# A nanobody against a Planctomycetia globin domain

The starting design is a nanobody (VHH) that meets a largely helical face of its target, a globin domain-containing protein from Planctomycetia, with all three CDR loops and part of its framework. Every complex here is a model, and every binding outcome is a prediction drawn from it, not a measurement.

Target: MEEPTPKELFLASVGRCVATETFIPDFYKRFFGASDEIKNKFRFTDFEKQNAMLRRSLELCAGATVGEPESMREINQRAMTHDRDHLNIEPRFYDIWLATMIDTAREHDEQWSADVEGAWQRILGHAVKYMIRKY

Starting nanobody: QVQLVESGGGLVQAGGSLRLSCAASGFTISDNSLHWYRQAPGKEREWVAAINSLLGTIHYADSVKGRFTISRDNAKNTVYLQMNSLKPEDTAVYYCNVINFRPREPAREYWGQGTQVTVSA

Backbone model:
């Protein structure tokens, strides 16, 4: 029987996490609590848009890691809009985002393991490295 | 109590070198991300460099690549910014920023008070 790929482990874990109604709210509570400047930059009242954006971002990271053309195109578009000349999403915010996402997923995924943690680190780490390089 | 103390700033001629230190207490620097920022009078704060424990990577702003080197001494719980080939436009207050990550606690950022670097023509 073939072992699951990092993408498969990651997306299965994402599915388990988002199935809980507390995962996304808990992530944003932790993310906004990490920095007053984050709270100011992400000061939106449309929670449905926030949920959809987070879910899409996780799918995007998985697709980009394996070279899916749509995912690669969209991550590049985000890198351009997020750089120092536009939204100015500074590199430290990606580090906070990465650490917070993994910490939140660890607490919401009942099947969390070293292999699942490695998949999250690899998939999200790849995207964060790309975004920081394009800053 | 988390504390960050920058040191090593001063006055130097263009082309010279300085080494900044960011000494940490209240947490272990090897488990965290640390960023160097700088701010010149009347200008917005600018990101300079990062060392990320989760990613195992080091990043530099384009304006300092090849001239600045970030490094870490875990025994001293200190991160350094070696600044070579300094230019007058490097003149600024330099701040360290750390993201204190612990698996059982939410991540939080902390800032030092800054150290002045002045590069004369």
């Amino acid at each position: 029987m073939e072992e699951p790929t990092p993408k498969e482990l990651f997306l299965a874990s994402v599915g388990r996490c988002v199935a809980t109604e507390t995962f996304i709210p808990d992530f944003y509570k932790r993310f906004f609590g990490a920095s007053d400047e984050i709270k100011n930059k992400f000061r939106f009242t449309d929670f449905e848009k926030q949920n959809a954006m987070l879910r899409r971002s996780l799918e995007l990271c998985a697709g980009a890691t394996v070279g899916e053309p749509e995912s690669m195109r969209e991550i590049n578009q985000r890198a351009m809009t997020h750089d120092r000349d536009h939204l100015n999403i500074e590199p430290r915010f990606y580090d906070i985002w990465l650490a917070t996402m993994i910490d939140t997923a660890r607490e919401h995924d009942e099947q969390w393991s070293a292999d699942v943690e490695g998949a999250w680190q690899r998939i999200l780490g790849h995207a964060v490295k790309y975004m920081i390089r394009k800053y | 109590q988390v504390q960050l103390v920058e040191s090593g700033g001063g006055l130097v001629q263009a082309g010279g070198s300085l080494r900044l230190s960011c000494a940490a207490s209240g947490f272990t620097i090897s488990d965290n991300s640390l960023h160097w920022y700088r701010q010149a009078p009347g200008k917005e704060r600018e990101w300079v460099a990062a060392i990320n424990s989760l990613l195992g990577t080091i990043h530099y702003a384009d304006s300092v690549k090849g001239r600045f080197t970030i490094s870490r001494d875990n025994a001293k719980n200190t991160v350094y910014l070696q600044m070579n080939s300094l230019k007058p436009e490097d003149t600024a207050v330099y701040y360290c920023n750390v993201i204190n990550f612990r698996p059982r606690e939410p991540a939080r950022e902390y800032w030092g008070q800054g150290t002045q670097v002045t590069v004369s023509a």

Numbering is sequential along each chain and follows no antibody scheme. In CDR1 and CDR2, Ser33, His35 and Asn52 hydrogen-bond to the target's Asp95, while Leu54 and Leu55 cover target Ala99 and Leu98. Framework residues Tyr37, Arg45, Trp47 and Trp111 gather around target Glu90, Pro91 and Arg92. From CDR3, Ile99, Phe101 and Glu109 reach target Ile96, Ala99 and Arg92, respectively.

Each round makes one or more swaps in the parent, the best design so far, and is judged against it.

## The CDR3 side of the interface

Round 1 combines Ser33→Lys, Phe101→Asn and Arg108→Trp, and the modelled interface deteriorates sharply. No reliable pose emerges. Ser33 bonded to target Asp95, Phe101 covered target Ala99, and Arg108 only grazed the surface. Losing either of the first two contacts could matter, but the swaps cannot be separated.

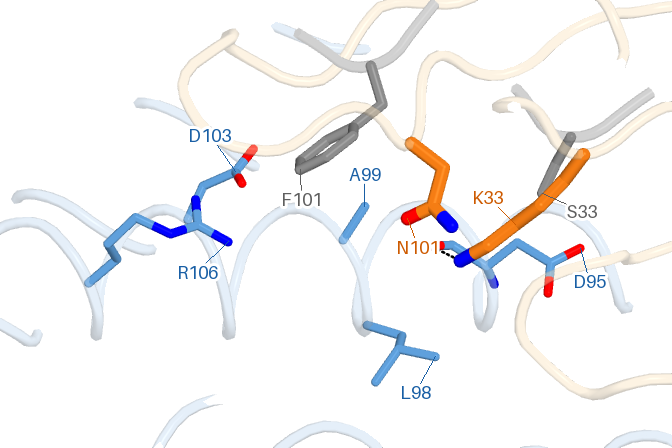
Ser33→Lys and Phe101→Asn near target Asp95 and Ala99, with old side chains gray, new ones orange and target residues blue. Each close-up shows one of several predicted models, with close polar atoms joined by dashes; the text counts only contacts that most of the models share.

With Ala107→Pro in round 2, the design ranks about level, and the parent stays. Like alanine, proline only brushes target Ala34 and Thr100. Nearby, binder Glu109 loses its backbone hydrogen bond to Ala34 at no evident net cost.

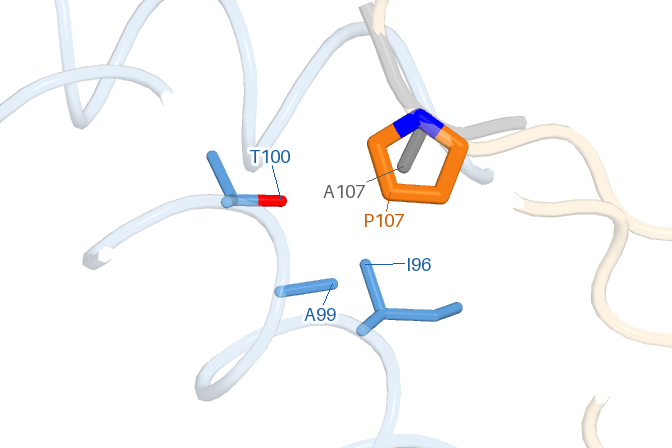
Ala107→Pro beside target Ile96, Ala99 and Thr100.

Round 3 tries Arg104→Gly, Ala107→Tyr and Glu109→Ala, giving a design much less likely to bind, by the model. Its placement is uncertain. Arg104 and Ala107 touched little or nothing, whereas Glu109 held target Ser35 by a hydrogen bond and Arg92 by a salt bridge. Alanine can make neither, so it is a plausible culprit, though not an isolated one.

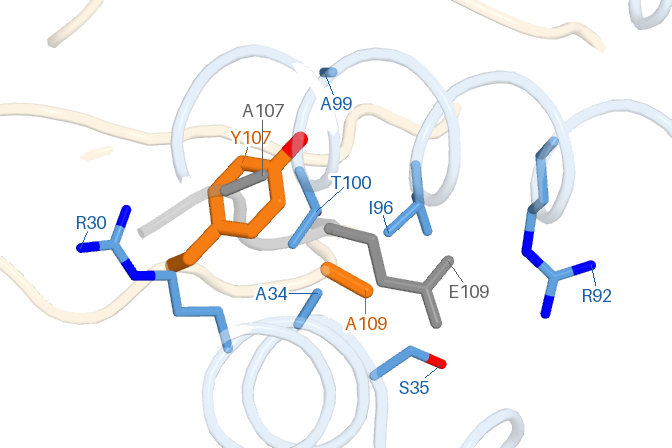
Ala107→Tyr and Glu109→Ala, overlaid on the parent's pose near target Ala34, Ser35 and Arg92.

Arg102→Tyr and Pro103→Leu, in round 4, leave the ranking essentially unchanged and are not kept. Neither CDR3 position has lasting contact with the target before or after, which probably explains the tolerance.

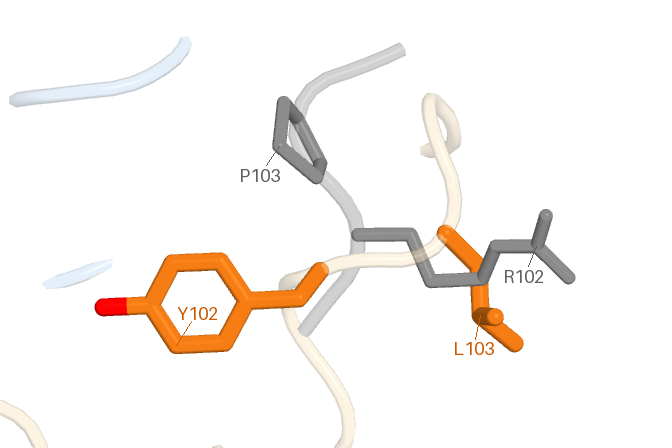
Arg102→Tyr and Pro103→Leu, with the parent overlaid on the new pose and no target residue near enough to draw.

Round 5 makes the single swap Glu109→Asp, and the design ranks far lower. The salt bridge to target Arg92 survives, but the backbone bond to Ala34 and the contacts with Ser35 go. Charge alone is evidently insufficient: glutamate's extra methylene seems to let it span both sites.

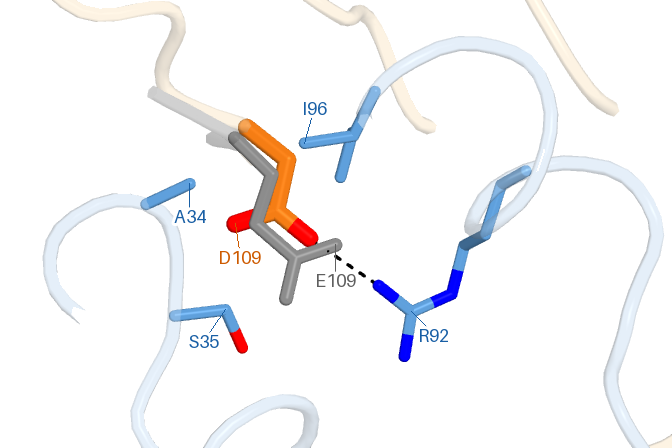
Glu109→Asp among target Ala34, Ser35 and Arg92.

After Phe101→Pro in round 6, the modelled interface deteriorates badly, with no dependable pose. Proline removes the ring that lay on target Ala99 and also restricts the backbone, which may distort CDR3.

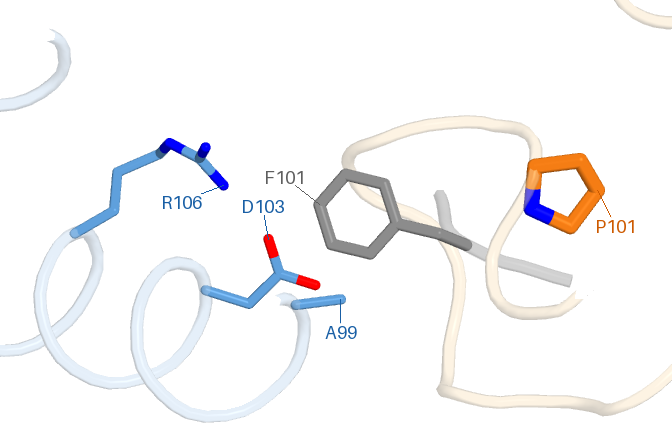
Phe101→Pro near target Ala99, Asp103 and Arg106.

## Around the target's Arg92 and Asp95

Round 7 introduces His35→Arg in CDR1, and the design ranks much lower. The model cannot settle on a complex. Histidine fitted against target Pro91 and Arg92 while bonding to Asp95. Arginine might pair with that aspartate, but it is probably too long and brings positive charge close to Arg92.

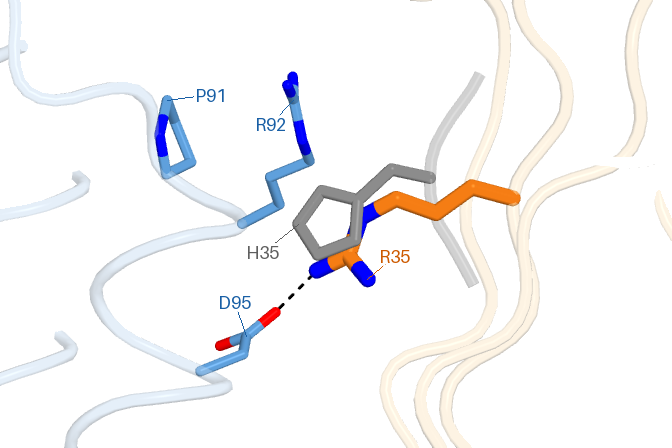
His35→Arg by target Pro91, Arg92 and Asp95.

Ile99→Lys, in round 8, makes binding less likely, by the model. Lysine keeps the contact with target Ile96 and adds Ser35, but the pose shifts and binder His35 no longer rests against Pro91 and Arg92. A compact hydrophobic side chain seems to seat this region better. The starting design remains the parent.

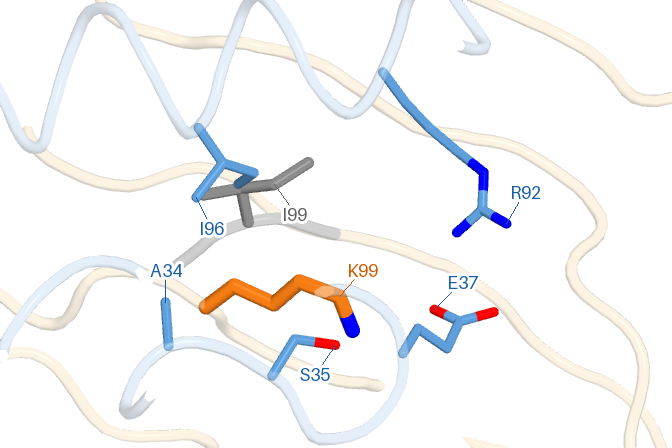
Ile99→Lys near target Ser35, Arg92 and Ile96.

In round 9, Asn52→Ile improves the modelled interface, and this design becomes the parent. The hydrogen bond to target Asp95 gives way to packing against the same residue. Binder Ile99 also gains contact with Asp95, while Ser33 loses its packing there. With other binder residues available to satisfy the carboxylate, a snug fit may be worth more than another polar bond.

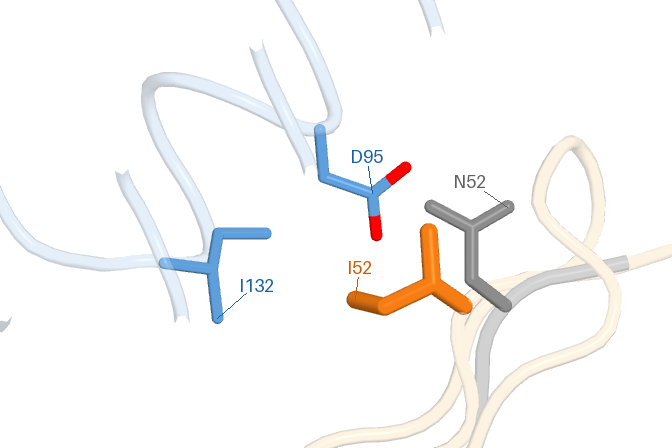
Asn52→Ile beside target Asp95 and Ile132.

Round 10 pairs Ile99→Asp with Glu109→Gln, and the ranking falls steeply. No convincing pose remains. Aspartate puts negative charge where isoleucine touched target Arg92, Asp95 and Ile96, and glutamine cannot form the salt bridge to Arg92. Either change could be responsible.

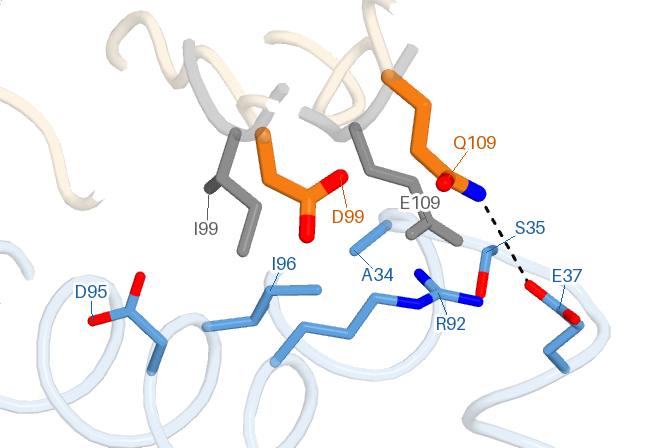
Ile99→Asp and Glu109→Gln near target Arg92, Asp95 and Ile96.

Ile52→Met follows in round 11 and is far less likely to bind, by the model, which finds no secure placement. Hydrophobicity alone does not appear to suffice against target Asp95. The longer, flexible methionine may fit poorly where a shorter branched residue sits well.

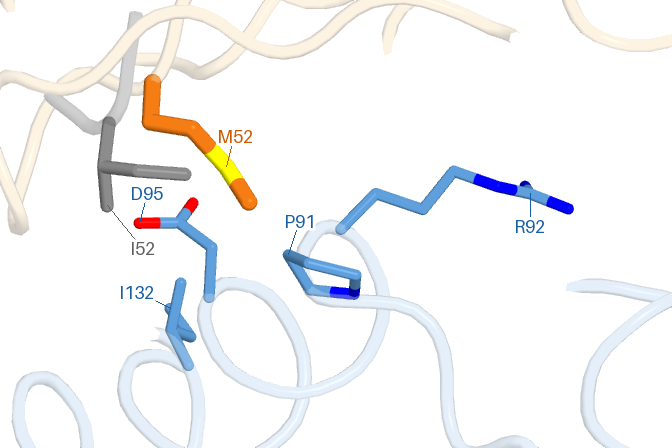
Ile52→Met near target Asp95 and Ile132.

## CDR2 and CDR3 along the target's helices

Round 12 tests Leu54→Arg, and the modelled interface deteriorates severely, leaving the pose unresolved. Leucine lay on target Leu98 and Ala99, with its backbone bonded to Gln121. This nonpolar patch presumably suits a long charged side chain poorly.

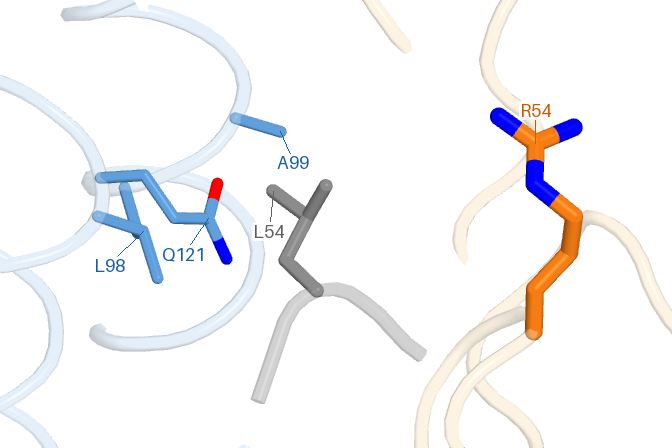
Leu54→Arg, overlaid on the parent's pose by target Leu98, Ala99 and Gln121.

Phe101→His, Arg104→Leu and Glu109→Lys make up round 13, which ranks far below the parent. There is no trustworthy pose to inspect. Position 104 had no stable contact and Phe101 covered target Ala99, while lysine at 109 would turn attraction to target Arg92 into repulsion. That reversal is a likely contributor, though it is not tested alone.

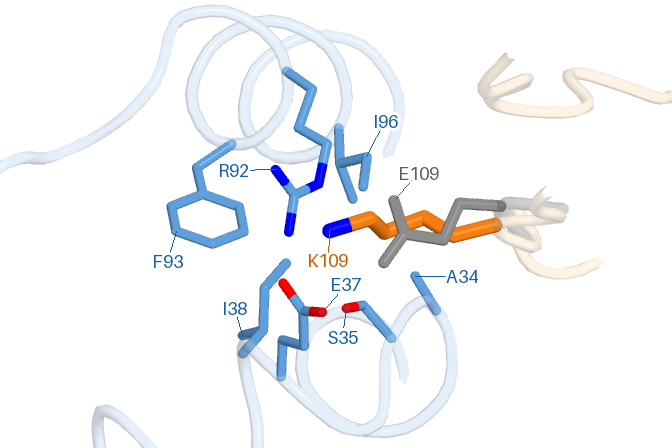
Glu109→Lys, overlaid on the parent's pose near target Ser35, Glu37 and Arg92.

Round 14 brings Thr57→Tyr and Phe101→Arg; the design ranks higher and becomes the parent. Threonine hardly reached target Lys129, whereas tyrosine lies against it and hydrogen-bonds to Arg133, which binder His59 now touches too. Arg101 keeps the contact with target Ala99 and adds a salt bridge to Asp103, despite the like charge of target Arg106 nearby. Both swaps look useful, but neither can be credited alone.

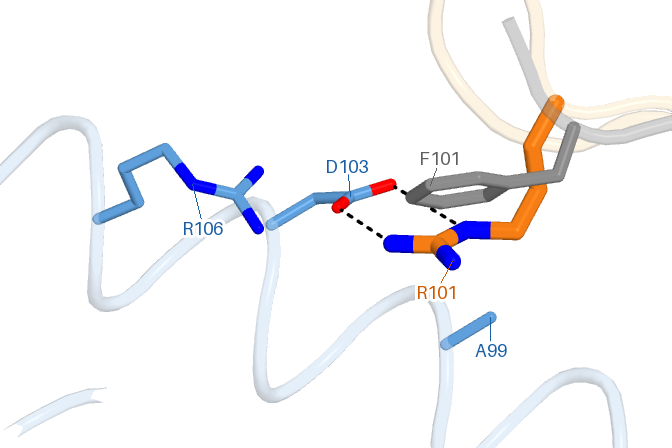
Phe101→Arg with target Ala99, Asp103 and Arg106.

With Ile52→Leu, Leu55→Phe and Ala107→Val in round 15, the modelled interface holds about steady, and the parent is retained. Leu52 still meets target Asp95 and adds Ile132. Phe55 trades target Leu98, Gly125 and Lys129 for Gln121 and Arg122, and Val107 settles onto target Ala34 and Ala99. Gains and losses may cancel.

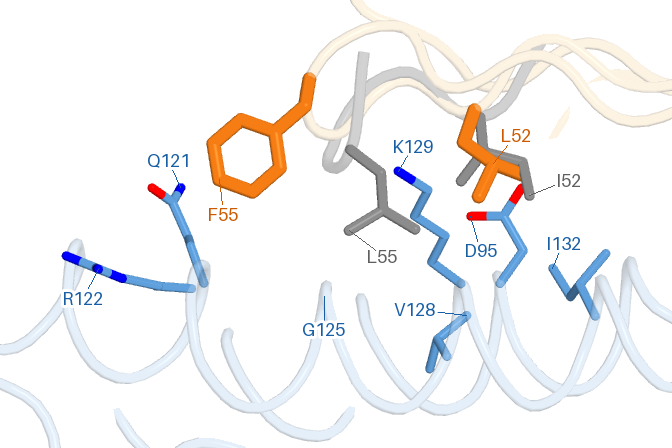
Ile52→Leu and Leu55→Phe near target Asp95, Gln121, Arg122 and Ile132.

Round 16 applies Leu55→Asp, Tyr57→Phe and Arg101→Tyr, and the design ranks much lower. Asp55 gains a salt bridge to target Lys129 but gives up leucine's packing on Leu98 and Gly125. Phe57 cannot hydrogen-bond to target Arg133, and Tyr101 stays on target Ala99 without pairing with Asp103. The new ion pair apparently fails to offset the combined losses.

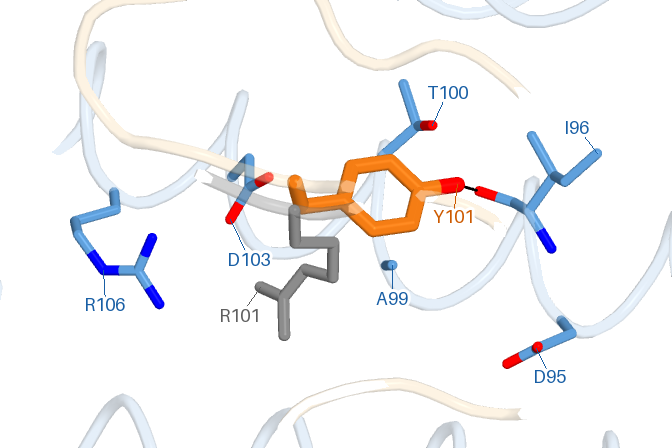
Arg101→Tyr near target Ala99, Asp103 and Arg106.

In round 17, Gly56→Asp, Asn100→Val and Ala107→Val make binding more likely, by the model, and all are kept. Val107 rests on target Ala99, which alanine only skimmed, while positions 56 and 100 stay out of regular contact. Val107 also appeared in round 15 without a net gain, so the contacts do not settle the cause.

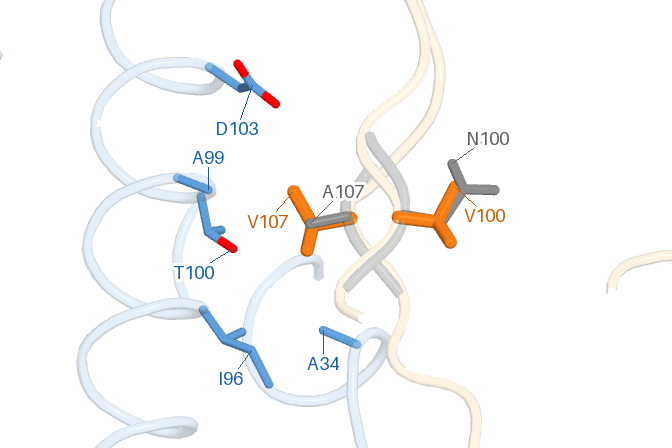
Asn100→Val and Ala107→Val near target Ile96, Ala99 and Thr100.

## The whole interface

The best design is that of round 17, which ranks far above the start and has a confidently modelled interface. It carries Asn52→Ile, Gly56→Asp, Thr57→Tyr, Asn100→Val, Phe101→Arg and Ala107→Val.

Final nanobody: QVQLVESGGGLVQAGGSLRLSCAASGFTISDNSLHWYRQAPGKEREWVAAIISLLDYIHYADSVKGRFTISRDNAKNTVYLQMNSLKPEDTAVYYCNVIVRRPREPVREYWGQGTQVTVSA

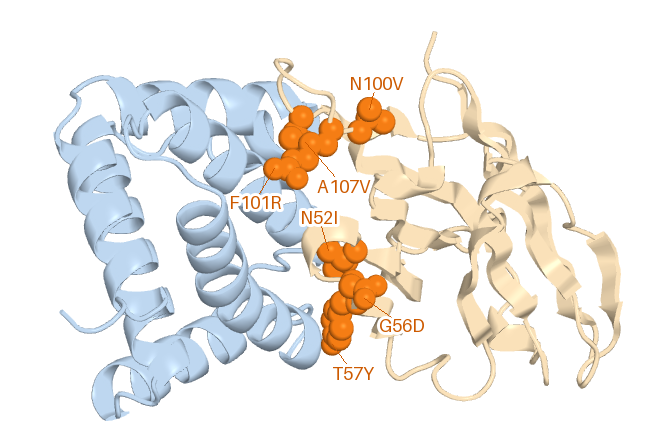
The final complex, with the target pale blue, the binder pale orange and side chains that differ from the start as orange spheres.

## What the target wants

At the centre, around target Pro91, Arg92, Asp95 and Ile96, the predictions favor a close fit. Binder Ser33 and His35 supply hydrogen bonds to Asp95, and branched hydrophobic residues at 52 and 99 supply packing. The framework's Tyr37, Arg45, Trp47 and Trp111 border this patch throughout, though their importance is untested. Position 109 favors glutamate, which reaches both target Ser35 and Arg92.

Further out, the predictions favor nonpolar cover for target Leu98 and Ala99, from binder Leu54, Leu55 and possibly Val107. Tyr57 against target Lys129 and Arg101 paired with target Asp103 are favored as a combination, although the tyrosine's bond to Arg133 does not persist in the final model. Binder positions 102 and 103 appear permissive.

The swaps to avoid, on these predictions, are arginine at 35 or 54, lysine at 99, methionine at 52, proline at 101 and aspartate at 109. Every design that replaces Glu109 ranks far lower, even when the negative charge is preserved.